Tuning a minibinder against an acyl carrier protein

A serine flanked by an aspartate and a methionine is the landmark of this site on an acyl carrier protein from Chloroflexota. In this family, such a serine typically bears the phosphopantetheine arm that holds growing acyl chains. All structures and binding changes described here come from computation, with no laboratory measurement behind them.

Target sequence: MNGASILETTDTQITDKVRDVLAATFNVDASEVSPELEFGDLPQWDSMGHMDVMMALEESFGFEINAETISDLTSIALIVEHVNRKK

Starting binder, 94 residues: QNKINSIKDIIEKLIDILEQYGFEDPDVYAILQVLLNQVEAAEEEEEEEEEEEDEIIEILFFIIFFIMRKARGNKALSQALFEFMLELRRLRRQ

The two are predicted to dock like this:
Amino acid sequence: MNGASILETTDTQITDKVRDVLAATFNVDASEVSPELEFGDLPQWDSMGHMDVMMALEESFGFEINAETISDLTSIALIVEHVNRKK
Amino acid sequence: QNKINSIKDIIEKLIDILEQYGFEDPDVYAILQVLLNQVEAAEEEEEEEEEEEDEIIEILFFIIFFIMRKARGNKALSQALFEFMLELRRLRRQ
């Protein structure tokens, strides 16, 4: 086992979970939620949908939802990075 | 119905807190005043149309999110804006 393999697996697993949360929140198939998705890329991911996403992520990953996370976590990549840095 | 009154209260409080913290974006204030005028007109006529209320809520979500991102670093303002978003979300789900 090497560090690159561990990091890649963790990111892939977290990315897949984040995609599943968004897909469920938006009521779309996971194939519509690419790992590169950003706020506004889907019509469902508007400011109201963003609140729903952040609430669902808090439930799934247990990280704090506040004004800073809502403002900062505007892409799947940023959400995954945040989950990796915090629990 | 109390939904229009709750929306009015949120708009008034939002304008007040933006002024309190010295937020300076005349386009934001202009949009908020337009929304307040629409809500006051609807309240005066006792007209309660859910689609119009939901449109106003959607615009408020967008404006508040915009302000929150623009005013990053002002913790007190940002916390108040977050609480307004939570309240609007509850109203939308009514």

The binder meets the target with its third and fourth helices and the loop between them. The site includes that serine, Ser47, along with nonpolar residues (Phe39, Met48, Met51, Met55, Ile65, Ala67, Ile70) and acidic ones (Asp46, Asp52, Asp72). Each trial mutates the running best, which at first is the starting binder.

1. Variant F82Y with L86Y has far lower predicted affinity than the running best. These fourth-helix positions begin in largely nonpolar surroundings, with Phe82 against the target's Ile65, Asn66, Ala67 and Ile70, and Leu86 against its Met51 and Met55. The variant cannot be placed reliably on the target. Added bulk or unpaired hydroxyls could be responsible, at either position.

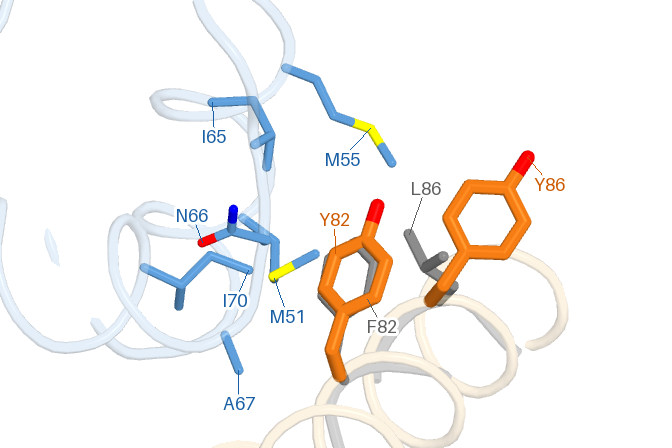
F82Y and L86Y by the target's Met51, Met55, Ile65 and Ile70, with old side chains gray, new ones orange and target residues blue. These views use one predicted model apiece and draw its polar contacts as dashes; the text counts only contacts that most of the models share.

2. On the matter of M68Q with L86A, predicted binding suffers badly. Met68, on the third helix, originally covers the target's Ala67 and Ile70. Glutamine puts a polar amide there, while alanine shortens the side chain that reached the target's Met51 and Met55. No dependable complex emerges, plausibly because nonpolar packing weakens on both helices.

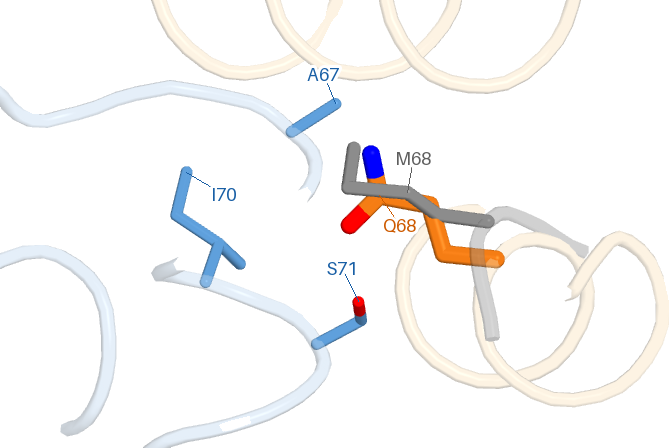
M68Q beside the target's Ala67, Ile70 and Ser71.

3. Here's what R72F with Q79M does to this binder: it sharply lowers predicted affinity. The loop residue Arg72 rests on the target's Ser71 and forms a salt bridge with its Asp72, whereas the binder's Gln79 only grazes Ala67. The new binding position is uncertain. Phenylalanine cannot make that salt bridge, a likely cost, though Q79M may also contribute.

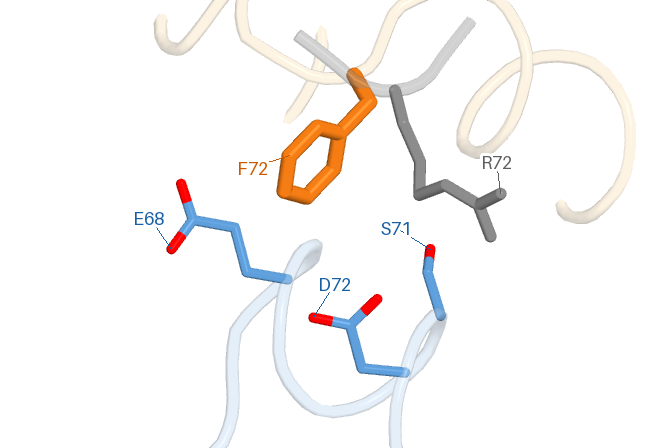
R72F near the target's Glu68, Ser71 and Asp72.

4. Variant M85F falls far below the running best in predicted affinity. Met85, on the fourth helix, lies against the target's Met51, and with phenylalanine the complex is no longer well defined. Both side chains are hydrophobic, so shape is the likelier problem: a rigid ring may not fit where a flexible chain does.

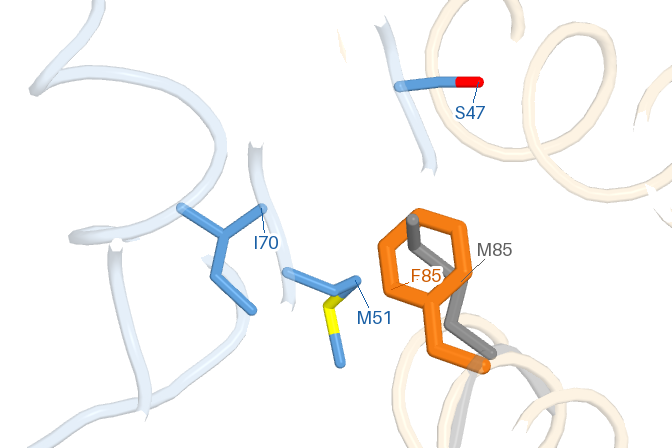
M85F, overlaid on the earlier design's pose, near the target's Ser47, Met51 and Ile70.

5. With F61W and R69V, modelled binding suffers heavily. On the third helix, Phe61 sits against the target's Ser47, Met48 and Met51, and Arg69 hydrogen-bonds to the backbone of its Ser71. The variant finds no convincing placement. Tryptophan may be too large, and valine has no side-chain donor for that bond, but the two effects cannot be separated.

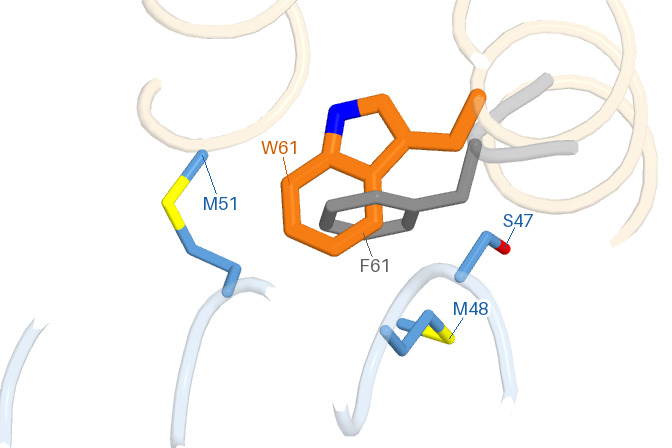
F61W against the target's Ser47, Met48 and Met51.

6. Here's what F65Y with R72K does: it lowers predicted affinity. Tyr65, on the third helix, keeps phenylalanine's contacts with the target's Phe39, Ser47, His50 and Ile70, and Lys72 keeps the Ser71 contact and the salt bridge to Asp72. However, the binder's unmutated Arg69 loses its hydrogen bond to the Ser71 backbone. This may explain the drop, and it shows why conservative mutations call for a check of the neighbours.

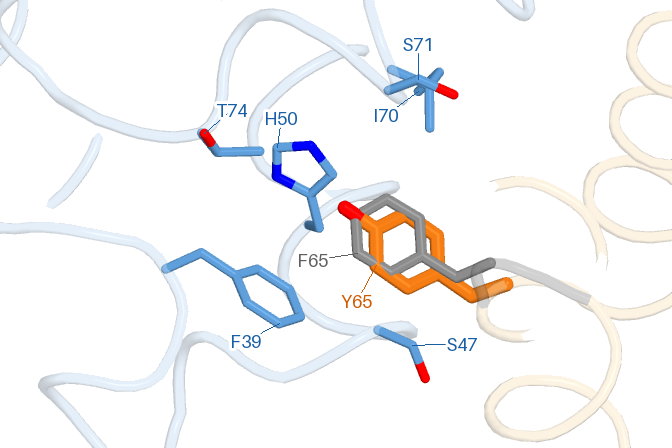
F65Y among the target's Phe39, Ser47, His50 and Ile70.

7. Variant F61Y with R89N is predicted to bind far more weakly than the running best. Tyrosine adds a hydroxyl to the ring facing the target's Met48 and Met51. Asparagine removes the fourth-helix charge that paired with the target's Asp52. Either could matter, and the complex is too uncertain for new contacts to be read.

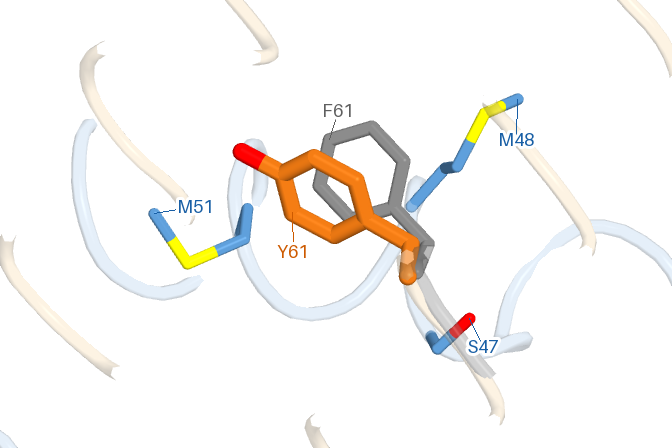
F61Y, overlaid on the earlier design's pose, by the target's Ser47, Met48 and Met51.

8. As for R92K, predicted binding is essentially unaffected. Near the end of the fourth helix, lysine lies against the target's Met48 just as arginine does. Both offer a long carbon stem and a positive tip, which appears to be enough. The running best keeps arginine.

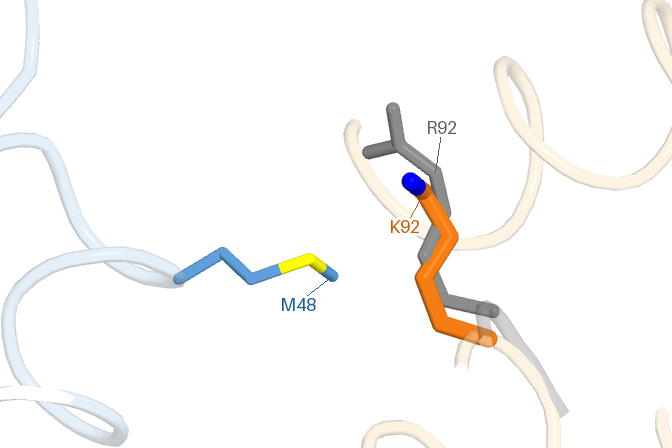
R92K next to the target's Met48.

9. Here's what F65A does to this binder: it greatly lowers predicted affinity. Alanine removes the ring that spans the target's Phe39, Ser47, His50 and Ile70, and no reliable binding arrangement remains. Because this mutation stands alone, it is good evidence that Phe65 anchors the modelled interface.

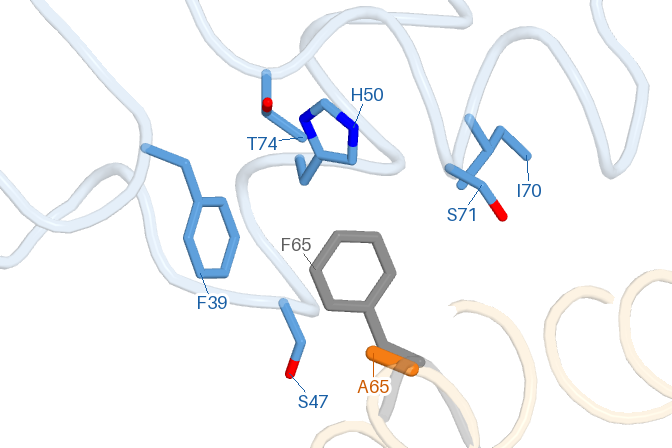
F65A, overlaid on the earlier design's pose, facing the target's Phe39, Ser47, His50 and Ile70.

10. Variant F82L with M85L shows much lower predicted affinity than the running best. Leucine replaces both the ring over the target's Ile65 to Ile70 stretch and the unbranched chain against its Met51. The binder's placement becomes unclear even though both positions stay nonpolar, suggesting that hydrophobicity is insufficient without the matching shape.

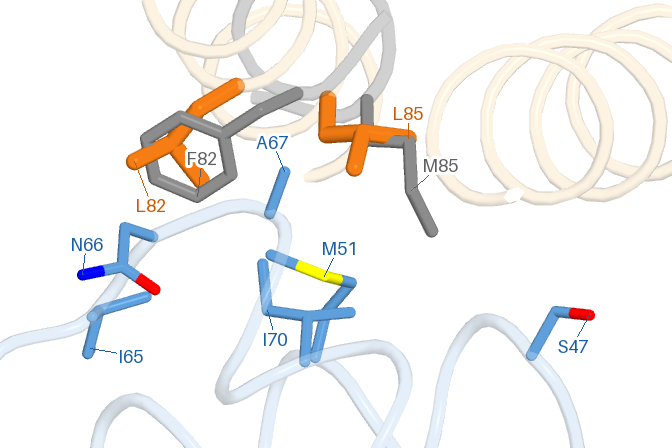
F82L and M85L near the target's Met51, Ile65, Ala67 and Ile70.

11. When it comes to F61H with F65A, computed binding suffers severely. Histidine puts a smaller, polar ring by the target's Met48 and Met51, alanine again vacates the space by its Phe39 and His50, and the complex is unresolved. F65A alone already produces such a drop, so little can be learned about histidine.

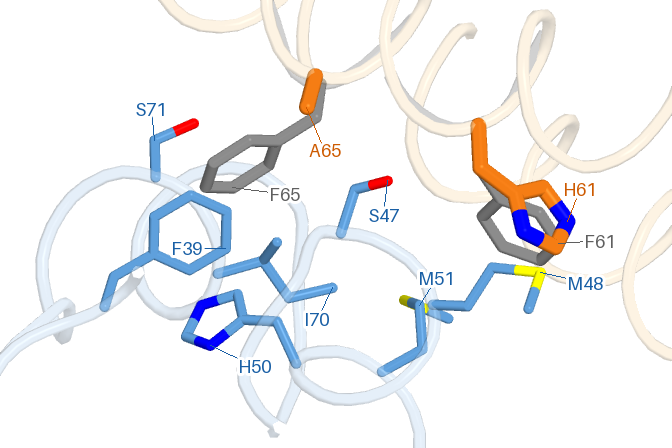
F61H and F65A, overlaid on the earlier design's pose, by the target's Phe39, Ser47, Met48, His50 and Met51.

12. Here's what R89H does: it raises predicted affinity. The binder trades arginine's salt bridge with the target's Asp52 for histidine packing against Met51 and Met55, while its own Met85 slips off Met51. A compact ring on the two methionines seems worth more than the exposed ion pair, particularly as the binder's Arg92 pairs with Asp52 in this design. R89H joins the running best.

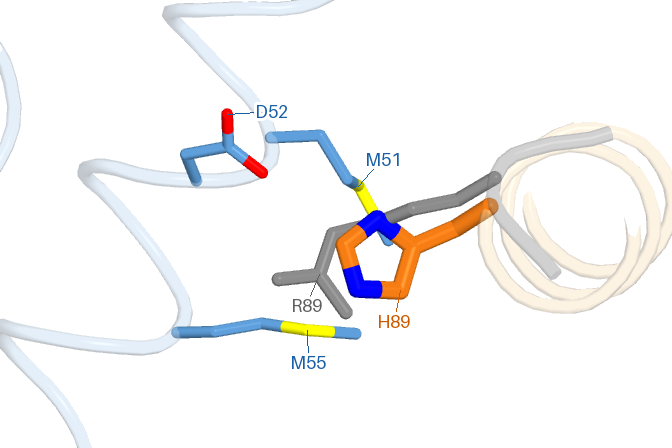
R89H beside the target's Met51, Asp52 and Met55.

13. Variant P26S with M85A has predicted affinity far below the new running best. Pro26, on the second helix, makes no lasting contact with the target, and Met85 now only brushes the target's Ser47 and Ile70. Yet the variant has no trustworthy bound position. The contacts do not explain this, and an effect on the binder's own fold is one possibility.

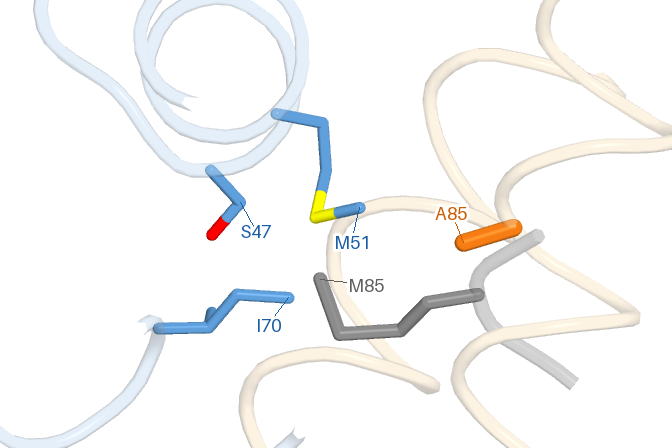
M85A near the target's Ser47, Met51 and Ile70.

14. On the matter of R69K with F82L, predicted binding suffers greatly. Lys69 loses arginine's hold on the target's Ser71, and Leu82 retains only Asn66 from phenylalanine's patch. The binder's His89 leaves the target's Met51 and hydrogen-bonds to Asp52, while Met85 returns to Met51. These rearrangements apparently cannot make up for the two weakened positions.

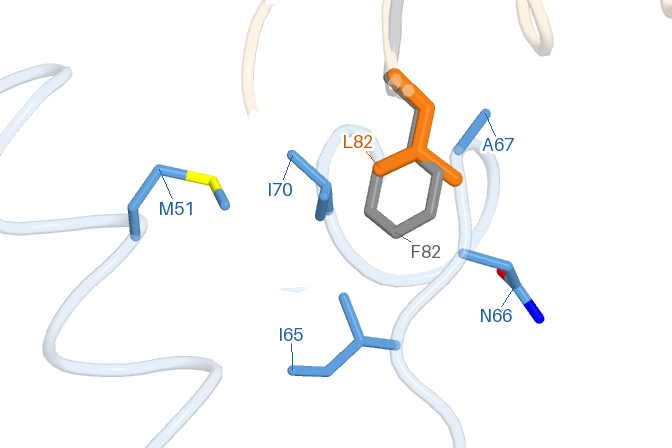
F82L by the target's Ile65, Asn66, Ala67 and Ile70.

15. Here's what H89Y with R92K does to this binder: it leaves predicted affinity about the same. Tyr89 keeps the target's Met51 and Met55, adds Met48 and hydrogen-bonds to Asp52, while Lys92 stays on Met48 but lacks arginine's salt bridge to Asp52. Elsewhere, the binder's Met85 regains Met51, and its Glu58 moves away from the target's Met48 and Asp46. Gains and losses may cancel, and neither mutation is kept.

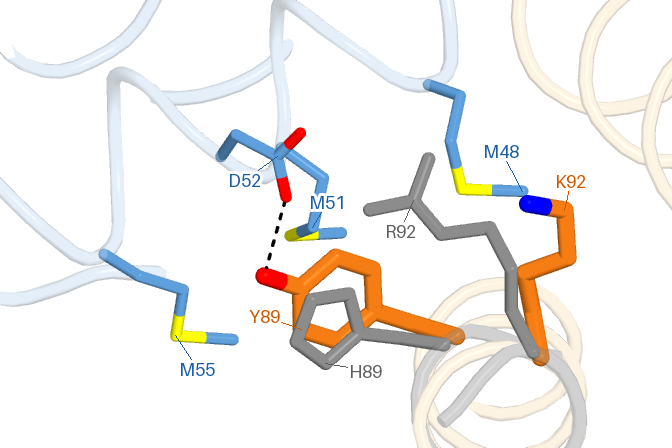
H89Y and R92K with the target's Met48, Met51, Asp52 and Met55.

16. Variant F82V has lower predicted affinity than the running best. Valine still touches the target's Asn66, Ala67 and Ile70 but no longer reaches Ile65, and the binder's Met85 replaces His89 against the target's Met51. This single mutation suggests that phenylalanine's broad ring matters, consistent with the leucine variants.

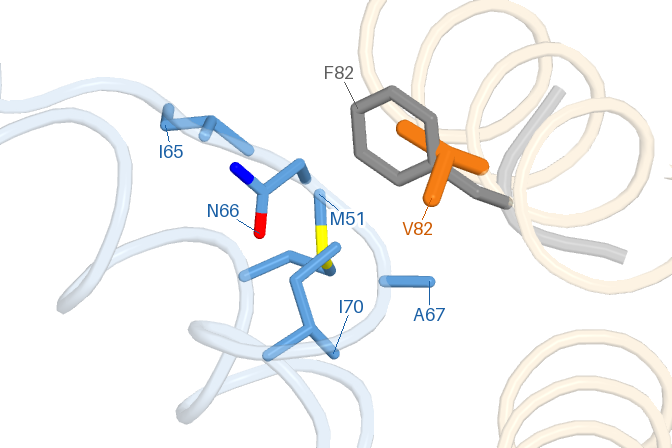
F82V facing the target's Ile65, Asn66, Ala67 and Ile70.

17. With E58K and R92K, predicted binding improves. Glu58, on the third helix, holds a negative charge close to the target's Asp46, and lysine removes that clash while staying against Met48. Lys92 preserves the Met48 contact and the Asp52 salt bridge. The binder's Met85 also regains the target's Met51, and His89 hydrogen-bonds to Asp52. Relief of repulsion is a plausible cause, given that R92K was neutral earlier, but E58K is never tried alone. Both mutations are carried forward.

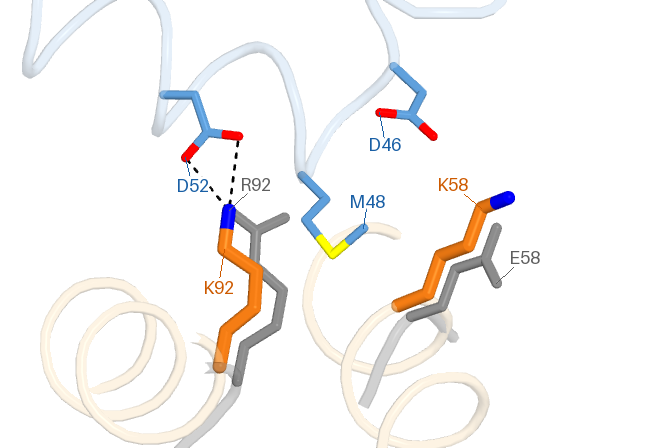
E58K and R92K near the target's Asp46, Met48 and Asp52.

18. Here's what F65M with F82V does: it steeply lowers predicted affinity. Met65 holds only the target's His50, giving up Phe39, Ser47 and Ile70, and Val82 again misses Ile65. The binder gains a backbone hydrogen bond between Lys58 and the target's Ser47, plus a salt bridge from Arg93 to Asp52. These polar additions seem a poor exchange for two aromatic anchors.

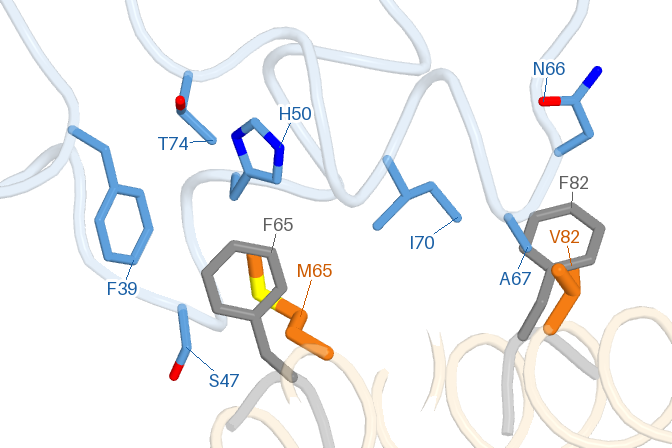
F65M and F82V by the target's Phe39, His50, Ala67 and Ile70.

19. Variant D54L with K58R has higher predicted affinity than the running best. On the third helix, Asp54 has no consistent target contact, whereas leucine reaches the target's Met48. Arg58 keeps lysine's Met48 contact and adds a salt bridge to Asp46. The binder's Met85 also picks up the target's Ile70, and His89 packs against Asp52. Nonpolar cover and charge pairing may both help, and the two mutations are kept together.

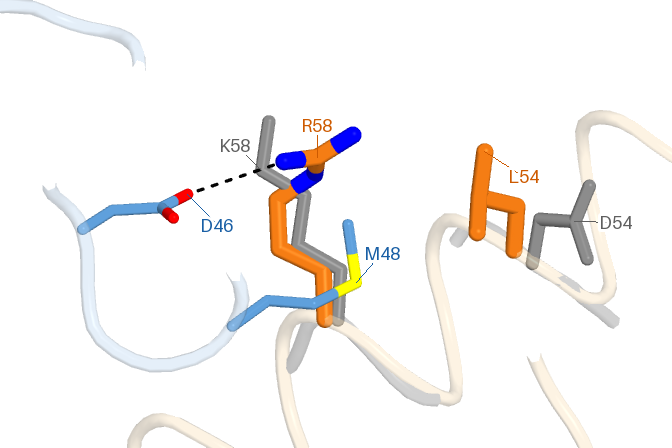
D54L and K58R beside the target's Asp46 and Met48.

The best design overall carries D54L, E58R, R89H and R92K relative to the start. Its interface is confidently modelled, and it is predicted to bind far better than the starting binder.

Final sequence: QNKINSIKDIIEKLIDILEQYGFEDPDVYAILQVLLNQVEAAEEEEEEEEEEELEIIRILFFIIFFIMRKARGNKALSQALFEFMLELHRLKRQ

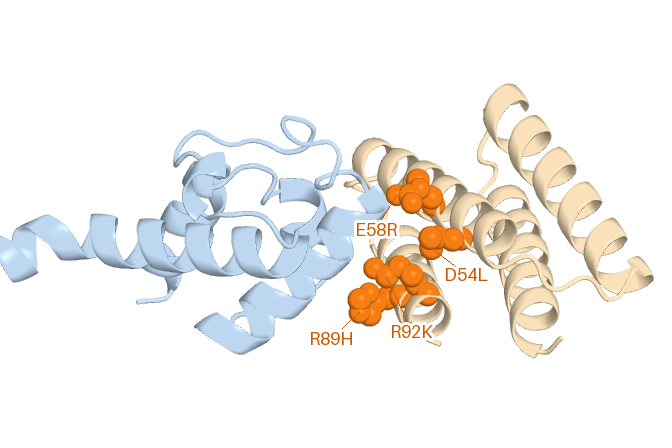
The final complex, with the target pale blue, the binder pale orange and side chains that differ from the start as orange spheres.

Against this target, the predictions favor a closely fitted nonpolar core. The clearest anchors are the binder's Phe65, over the target's Phe39, Ser47, His50 and Ile70, and its Phe82, over Ile65, Asn66, Ala67 and Ile70. Position 85 prefers flexible methionine to phenylalanine. The binder's Phe61, Met68 and Leu86 complete the core, though they are tested only in paired mutations.

Around that core, the predictions favor a ring at binder position 89, histidine or perhaps tyrosine, against the target's Met51 and Met55, and leucine at 54 against its Met48. They also favor positive side chains facing the target's acids: arginine at 58 for Asp46, lysine or arginine at 92 for Asp52, and arginine at 72 for Asp72. The binder's Arg69 supplies a hydrogen bond to the target's Ser71 backbone. The changes to avoid are shrinking the aromatic anchors, adding bulk or polar groups within the core, and placing a negative charge beside the target's Asp46.